Q: A tyrosine on the target, a bacterial superoxide dismutase, is surrounded by side chains from an antibody Fv. Here are the sequences.

Target: MLELPPLPYEQDALEPHISAKTLSFHYGKHHKGYVDKANSMIEGTDLEKLGLIELIRKAAADGSKKGLFNNAAQIWNHDFYWHSMAPKGGGEPKGALAKKIAEDFGSFDDFKKAFKDAGAGQFGSGYAWLVIGADGKLKVYGTANAETPIADTKDVPLMTTDVWEHTYYLDYQNRRPDYLDVFLDKLVNWEFAEANFEKAGRQTA

Starting binder: VH: EVQLVQSGAEVKKPGSSVKVSCKASGYTFEEFPMHWVRQAPGQGLEWIGEIITWVDEPKYNQKFKDRATLTVDKSTSTAYMELSSLRSEDTAVYYCARPIGGGDGFALGVWGQGTLVTVSS VL: DIQMTQSPSSVSASVGDRVTITCKASQSIDDLLAWYQQKPGKSPKLLIYKASNLASGVPSRFSDSGSGTDFTLTISSLQPEDFATYFCQQEKDLPLTFGGGTKVEIK

The two are predicted to dock like this:
């Protein structure tokens, strides 16, 4: 049975950029709702014993399990999103990831533009991702709804931002681009992204 | 398929109230705000307000803030618009509408069929 | 509030004609403009959002040009099903505000 992952900070820790009210509903209702729904789908079945990533990949491979995939992927996506942010986050990465961003995007500013374009250009709800591919290159793209790079093994996600309306609407209304600017400048957890990059490098080497 | 189905036409006397319902189907109700717009006969469109369904919190056009009340019933996926102290100039078709989603702007992609409210003495 | 001025109020046209409708905002709305089509007794139908994006299922004969304060809806070759009233809406700020409408009538 799946558990709601803990929030890595207090519900007011992202103020003033994301309100405590937004986090209380986004985590306490939306994220929790995906856990409850996924558990209702697997209870009493052979899927009940699977870990979350294994469940996501199995559901992704079976077109008859789209509802399970959507709910299970959203559990993982939201947990990854919470860890992609930090109180007093933002700024620039400093380690090997900073060098890699400059190599693959040209500059940190070019990366920010590409990431913001991916998030703002994602039609409807979804996520924007920074990943590293099997070719060892960093990429930025958006995904629709519950879609996620961990559904297979092609791309390794380094960090993400959620662009579903319930993520930013209370604080930014229709201004998703403003939310994306604040995410990049004030929220992104580059230590988390760096750790993921280092881990991916050990696996691909 | 995404649908917004509204309650039927109403005839009201001045000074009374009306409550229009809007039942949503084909999507997760609590993942989108709901807007309310009216159109007087032969006239243009006028925004009344929106309700942020997952927090149950409305925002109103200043013109209506003292008379309009927007609510939701999450268990039935239904939005409500109540307008009090009705006057003859409140005669209009009242629409609920949902945005297209994806955070750039306030374009309204799905509309209810409309509810005619006639205010006459 | 952002005021939307739409012109003309009506157009008489024949099938195959090019029809243009203008919409002017009282302040810059960037590209945040929507166009709606409304037939008698029906609810509005979204045609265009964020100025340049066709809504799903809308024919390519509908287009918008402009940004900032001045926008133009063009129907490149009017079809029988295009006789309707058209509204612009600014998408930038609450309260949402609409143009006064343009009725496109058969000549």

How should I read what follows?

A: All structures and binding effects here are computed predictions, not experimental findings. Binder residues are marked HC (heavy chain) or LC (light chain) and numbered sequentially along each chain. Unmarked residues, like that tyrosine, Tyr169, are the target's.

Q: HC Glu31 in CDR-H1 hydrogen-bonds to Tyr34 and rests against Trp164, while HC Glu50 in CDR-H2 touches and hydrogen-bonds to Tyr169. What is your verdict on HC E31R with HC E50I?

A: Unfavourable; predicted binding drops sharply, with no reliable pose. Losing those hydrogen bonds may be why, though neither swap can be singled out.

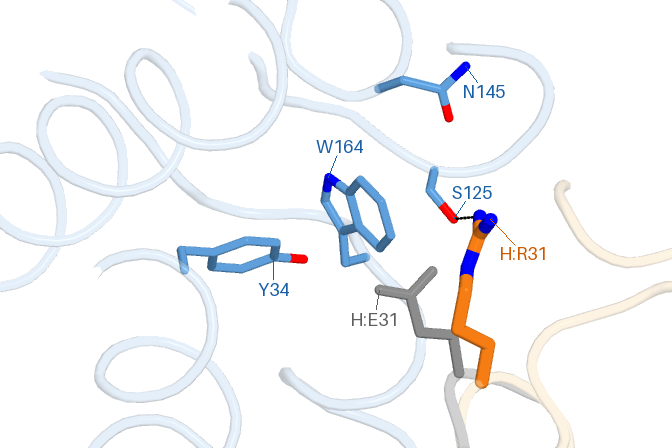
HC E31R near Tyr34 and Trp164, with the old side chain gray, the new one orange and target residues blue. Dashes in these pictures mark polar contacts in a single prediction; the text goes by what most predictions agree on, which may be fewer bonds.

Q: HC Glu30 forms a salt bridge with Lys29, and HC Gly103 in CDR-H3 grazes Tyr168, Asn174 and Arg176. With HC E30Y and HC G103E, is binding tightened or loosened?

A: Greatly loosened, by the look of the prediction. The binder's placement is uncertain, perhaps through the lost charge pair or crowding where glycine sat.

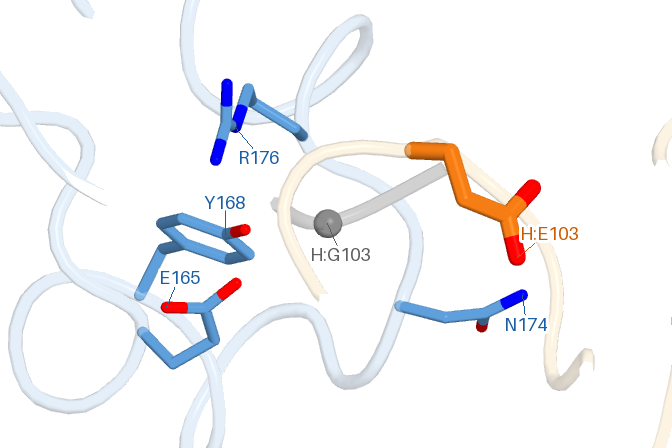
HC G103E beside Tyr168, Asn174 and Arg176.

Q: HC Trp54 in CDR-H2 nestles against His30, Glu165, His166 and Tyr169. Give me a call on HC W54F: keep, cut, or indifferent?

A: Cut; modelled binding worsens and no clear pose emerges. Phenylalanine's smaller ring probably cannot span that patch.

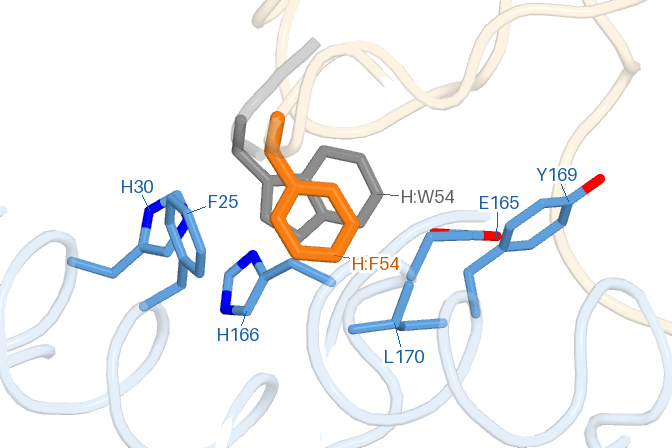
HC W54F among His30, Glu165, His166 and Tyr169.

Q: Suppose HC W54F comes with LC E91D, at a CDR-L3 residue that has a backbone hydrogen bond with Asn174. Does binding go down?

A: Yes, it is predicted to fall below the starting design's, again without a settled pose. Shortening the LC side chain offers no apparent rescue.

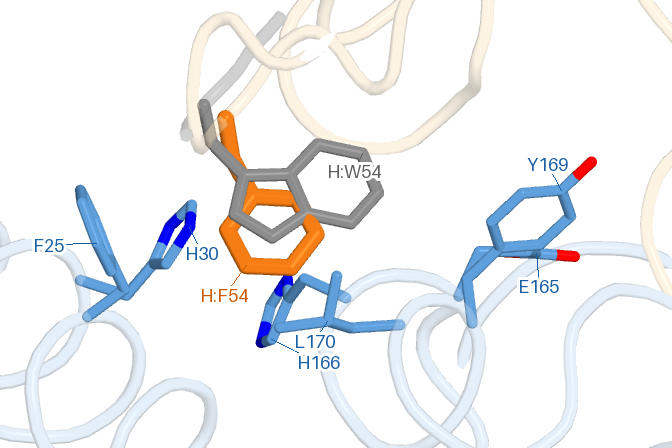
HC W54F with Phe25, His30, Tyr169 and Leu170.

Q: Is HC E50D with HC G103S, changing Tyr169's hydrogen-bond partner and the glycine near Arg176, harmful or helpful?

A: Very harmful in the model, which cannot place the binder confidently. Aspartate keeps the charge but may fall short of Tyr169, or serine may disturb the loop.

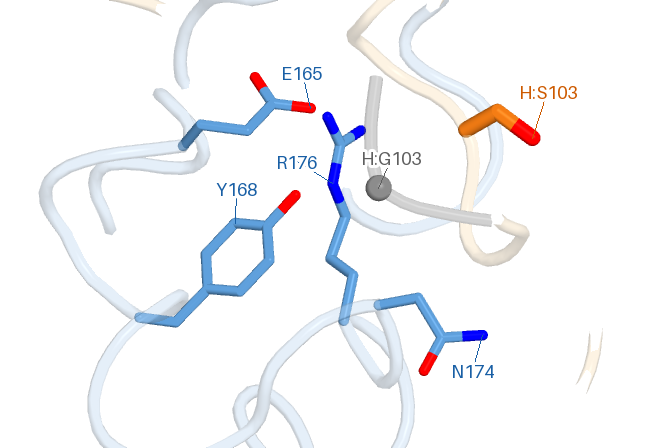
HC G103S laid onto the earlier design's pose, near Asn174 and Arg176.

Q: Were the binder to carry HC W54F and HC G103L, at those same sites by His166 and Arg176, how would it fare?

A: Likely far worse than the starting design, with no dependable predicted pose. The drop exceeds that of HC W54F alone, suggesting leucine fits poorly here.

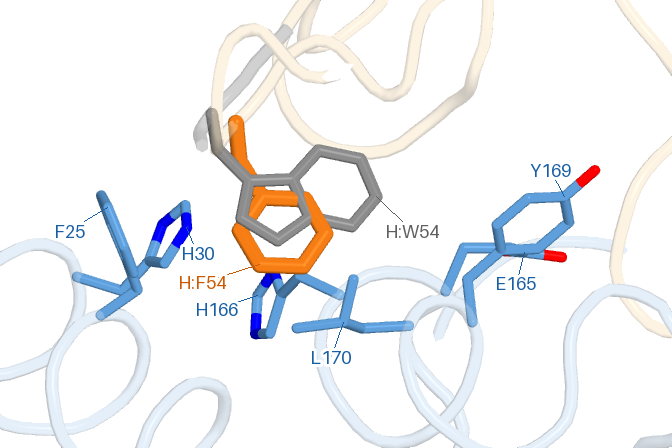
HC W54F facing Glu165, His166 and Tyr169.

Q: In CDR-H3, HC Ile100 brushes Phe123, and the HC Gly102 backbone hydrogen-bonds to Glu165. What verdict would you give HC I100D with HC G102S?

A: Favourable; predicted binding goes up, and this design becomes the current lead. Both new residues only skim Phe123, with HC Ser102 also near Ala120 and Arg176. Elsewhere, HC Asp104 gains a salt bridge with Arg175, HC Gly105 pairs backbones with Asn174, and HC Phe32 meets Glu165. Meanwhile HC Glu31 loses Tyr34, HC Val55 loses Lys21, and HC Phe106 loses Tyr169. The benefit may come from the loop resettling.

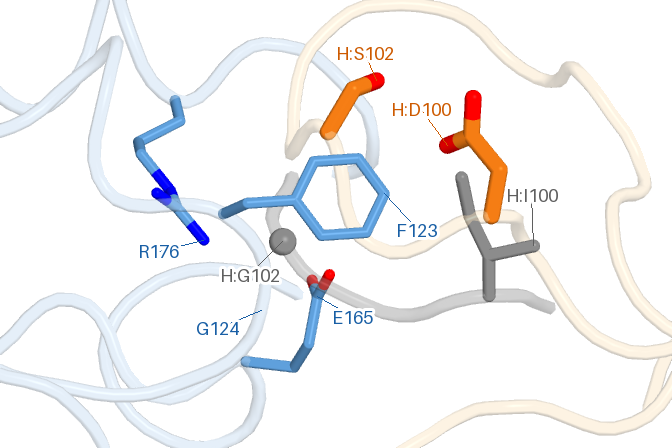
HC G102S and HC I100D near Phe123, Glu165 and Arg176.

Q: HC His35 just reaches Tyr169, and HC Val55 lies against Phe25 and Leu170. Do HC H35I and HC V55Y tighten or loosen binding?

A: They loosen it greatly in the prediction, leaving the pose unresolved. Tyrosine may overfill valine's hydrophobic spot, or histidine may support the neighbouring loops.

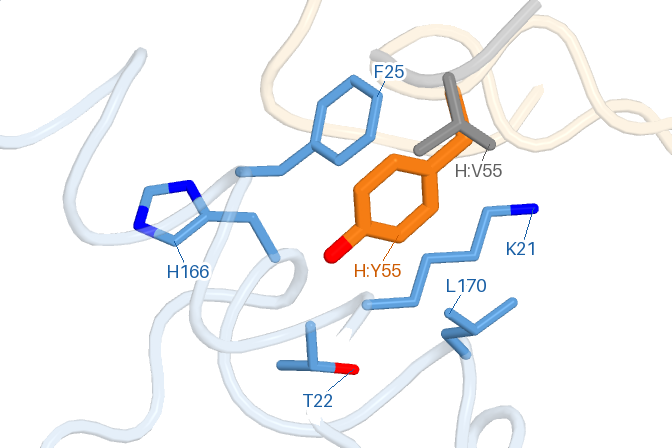
HC V55Y beside Lys21, Phe25 and Leu170.

Q: HC Phe32 leans on Glu165, and HC Gly101 shares a backbone hydrogen bond with Gly124. Your call on HC F32N with HC G101Y?

A: Cut; computed binding worsens. HC Tyr101 keeps that bond and meets Glu165, and HC Ser102 settles against Phe123, but HC Asn32 hardly reaches Glu165. The Arg175 salt bridge and HC Gly103's backbone bond to Arg176 disappear, which may outweigh the gains.

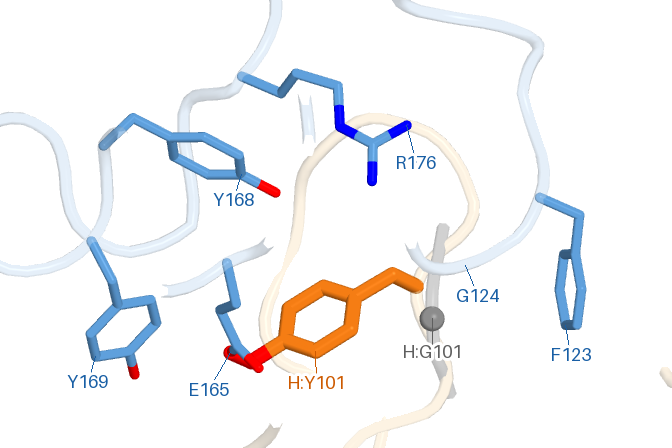
HC G101Y near Gly124, Glu165 and Arg176.

Q: HC Glu31 still rests on Trp164, and LC Lys92 now only grazes Asn174. After HC E31H and LC K92F, does binding go down?

A: Yes, predicted binding falls. Histidine retains Trp164, phenylalanine brushes Asn174 and Arg175, and HC Val55 regains Lys21. However, HC Asp104 loses its salt bridge with Arg175, a plausible cause.

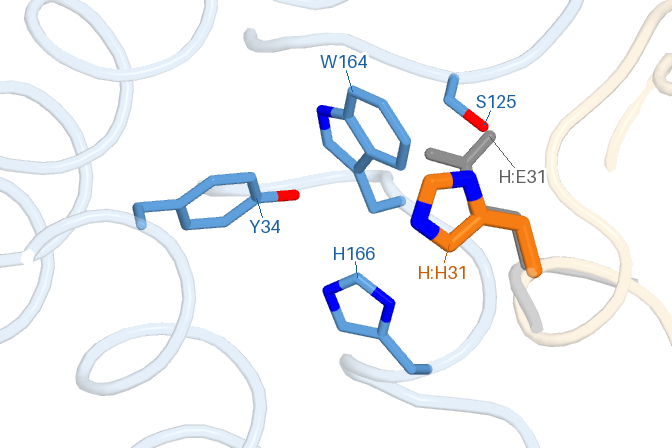
HC E31H beside Tyr34 and Trp164.

Q: HC Asp100 skims Phe123, while LC Ala55 in CDR-L2 has no lasting target contact. Is HC D100T with LC A55Q harmful or helpful?

A: Helpful, according to the model, so both join the current lead. Threonine still only skims Phe123 and glutamine finds no steady partner, so the contacts do not explain the gain.

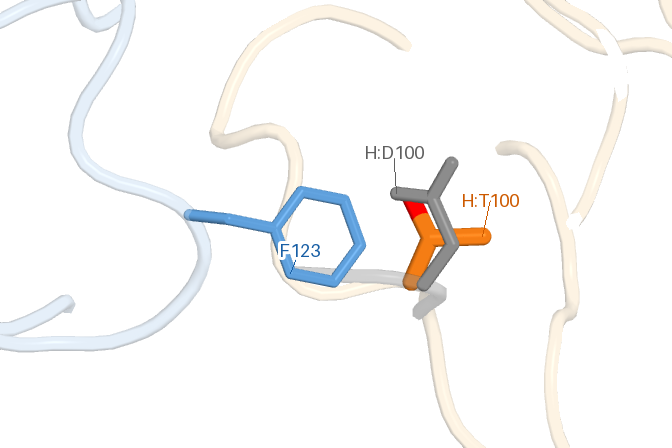
HC D100T beside Phe123.

Q: HC Gly101 and HC Gly103 bond to the backbones of Gly124 and Arg176, respectively. How would a design carrying HC G101T and HC G103R fare?

A: Likely far worse than the current lead, and its modelled pose is unreliable. Side chains may distort this turn, and the added arginine could repel Arg176.

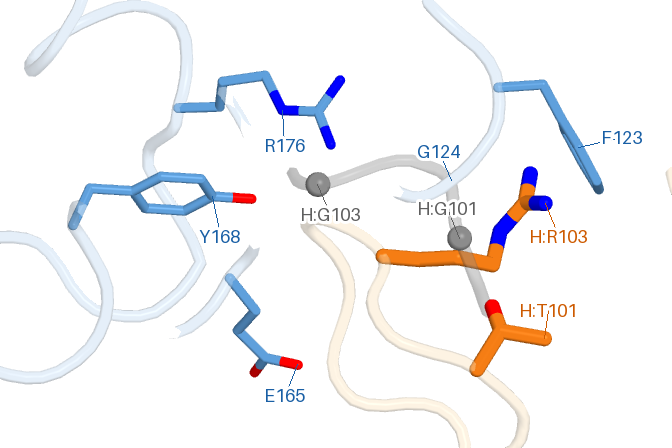
HC G103R and HC G101T near Gly124, Glu165 and Arg176.

Q: HC Pro99, at the base of CDR-H3, makes no stable target contact. What is the verdict on HC P99L?

A: Favourable; predicted binding rises, and the swap is carried forward. Leucine presses against Tyr169 and Asn174, while HC Asp104 adds packing with Arg175. Leucine probably fills space that proline leaves open.

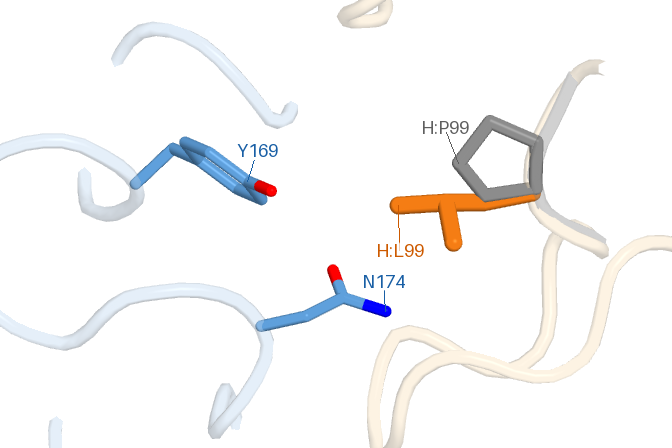
HC P99L beside Tyr169 and Asn174.

Q: HC Val55 contacts Phe25 and Leu170, and HC Gly103 holds the Arg176 backbone. With HC V55Y and HC G103Y, is binding tightened or loosened?

A: Much loosened, going by the prediction, with no trustworthy pose. Either site may lack room for a ring.

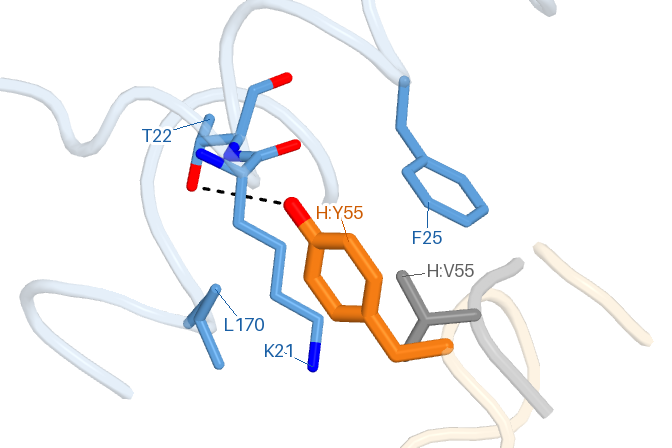
HC V55Y near Thr22, Phe25 and Leu170.

Q: HC Lys59 in CDR-H2 hydrogen-bonds to Gln173. Keep, cut, or indifferent on HC K59H?

A: Indifferent; computed binding is about flat, so lysine stays. Histidine makes no steady contact, suggesting that bond contributes little.

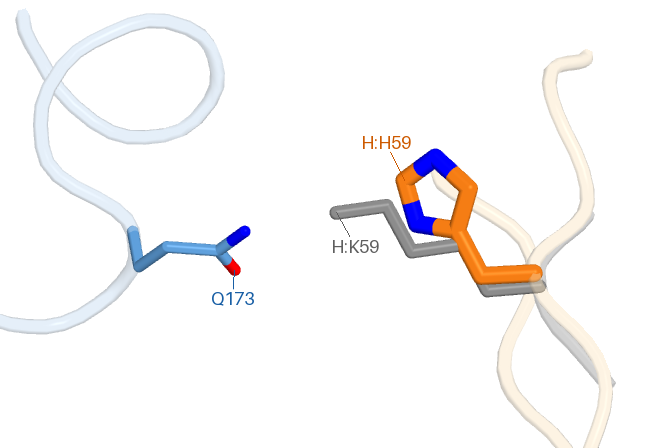
HC K59H beside Gln173.

Q: HC Ser102 only brushes Ala120, Phe123 and Arg176. Does binding go down on reverting it with HC S102G?

A: Yes, steeply, in the model. Glycine skims Phe123, Gly124 and Glu165, and starting contacts with Tyr34, Lys21 and Phe123 return. But HC Leu99 loses Asn174, HC Gly103 its Arg176 bond, and HC Asp104 its Arg175 packing. This lone swap suggests serine matters by shaping the loop.

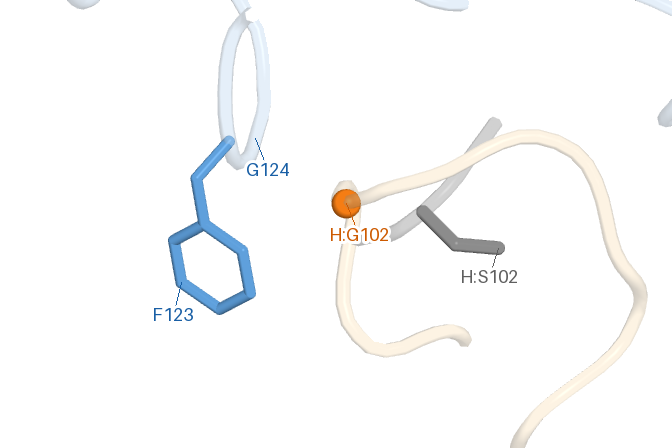
HC S102G near Phe123 and Gly124.

Q: Which design comes out best overall?

A: The one with HC P99L, HC I100T, HC G102S and LC A55Q, predicted to bind far better than the start, with a confident interface.

Its sequence: VH: EVQLVQSGAEVKKPGSSVKVSCKASGYTFEEFPMHWVRQAPGQGLEWIGEIITWVDEPKYNQKFKDRATLTVDKSTSTAYMELSSLRSEDTAVYYCARLTGSGDGFALGVWGQGTLVTVSS VL: DIQMTQSPSSVSASVGDRVTITCKASQSIDDLLAWYQQKPGKSPKLLIYKASNLQSGVPSRFSDSGSGTDFTLTISSLQPEDFATYFCQQEKDLPLTFGGGTKVEIK

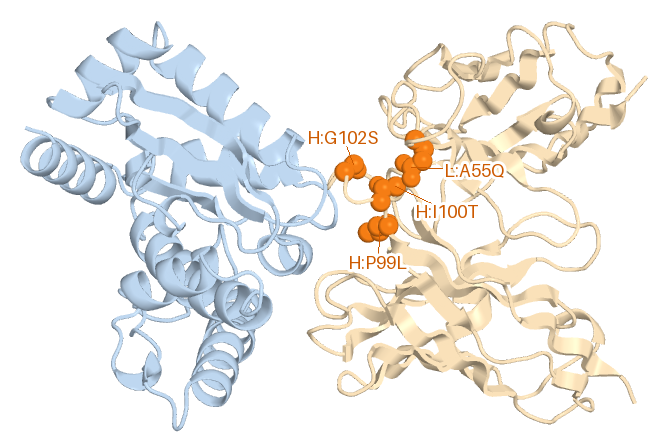
The final complex, with the target pale blue, the binder pale orange and side chains changed from the start as orange spheres.

Q: So what does this target want from a binder?

A: The predictions favour enclosing Tyr169 with a broad aromatic at HC Trp54, hydrophobic packing from HC Pro33, HC Ile52 and HC Leu99, and a hydrogen bond from HC Glu50. They also favour a CDR-H3 lying along Asn174 to Arg176, apparently shaped by HC Ser102, with backbone bonds from glycines and an acidic HC Asp104 facing Arg175.

They argue against shrinking HC Trp54 or returning HC Ser102 to glycine. Replacing HC Glu31 or HC Glu50, or enlarging HC Val55, HC Gly101 or HC Gly103, also looks risky, though that evidence comes only from paired swaps.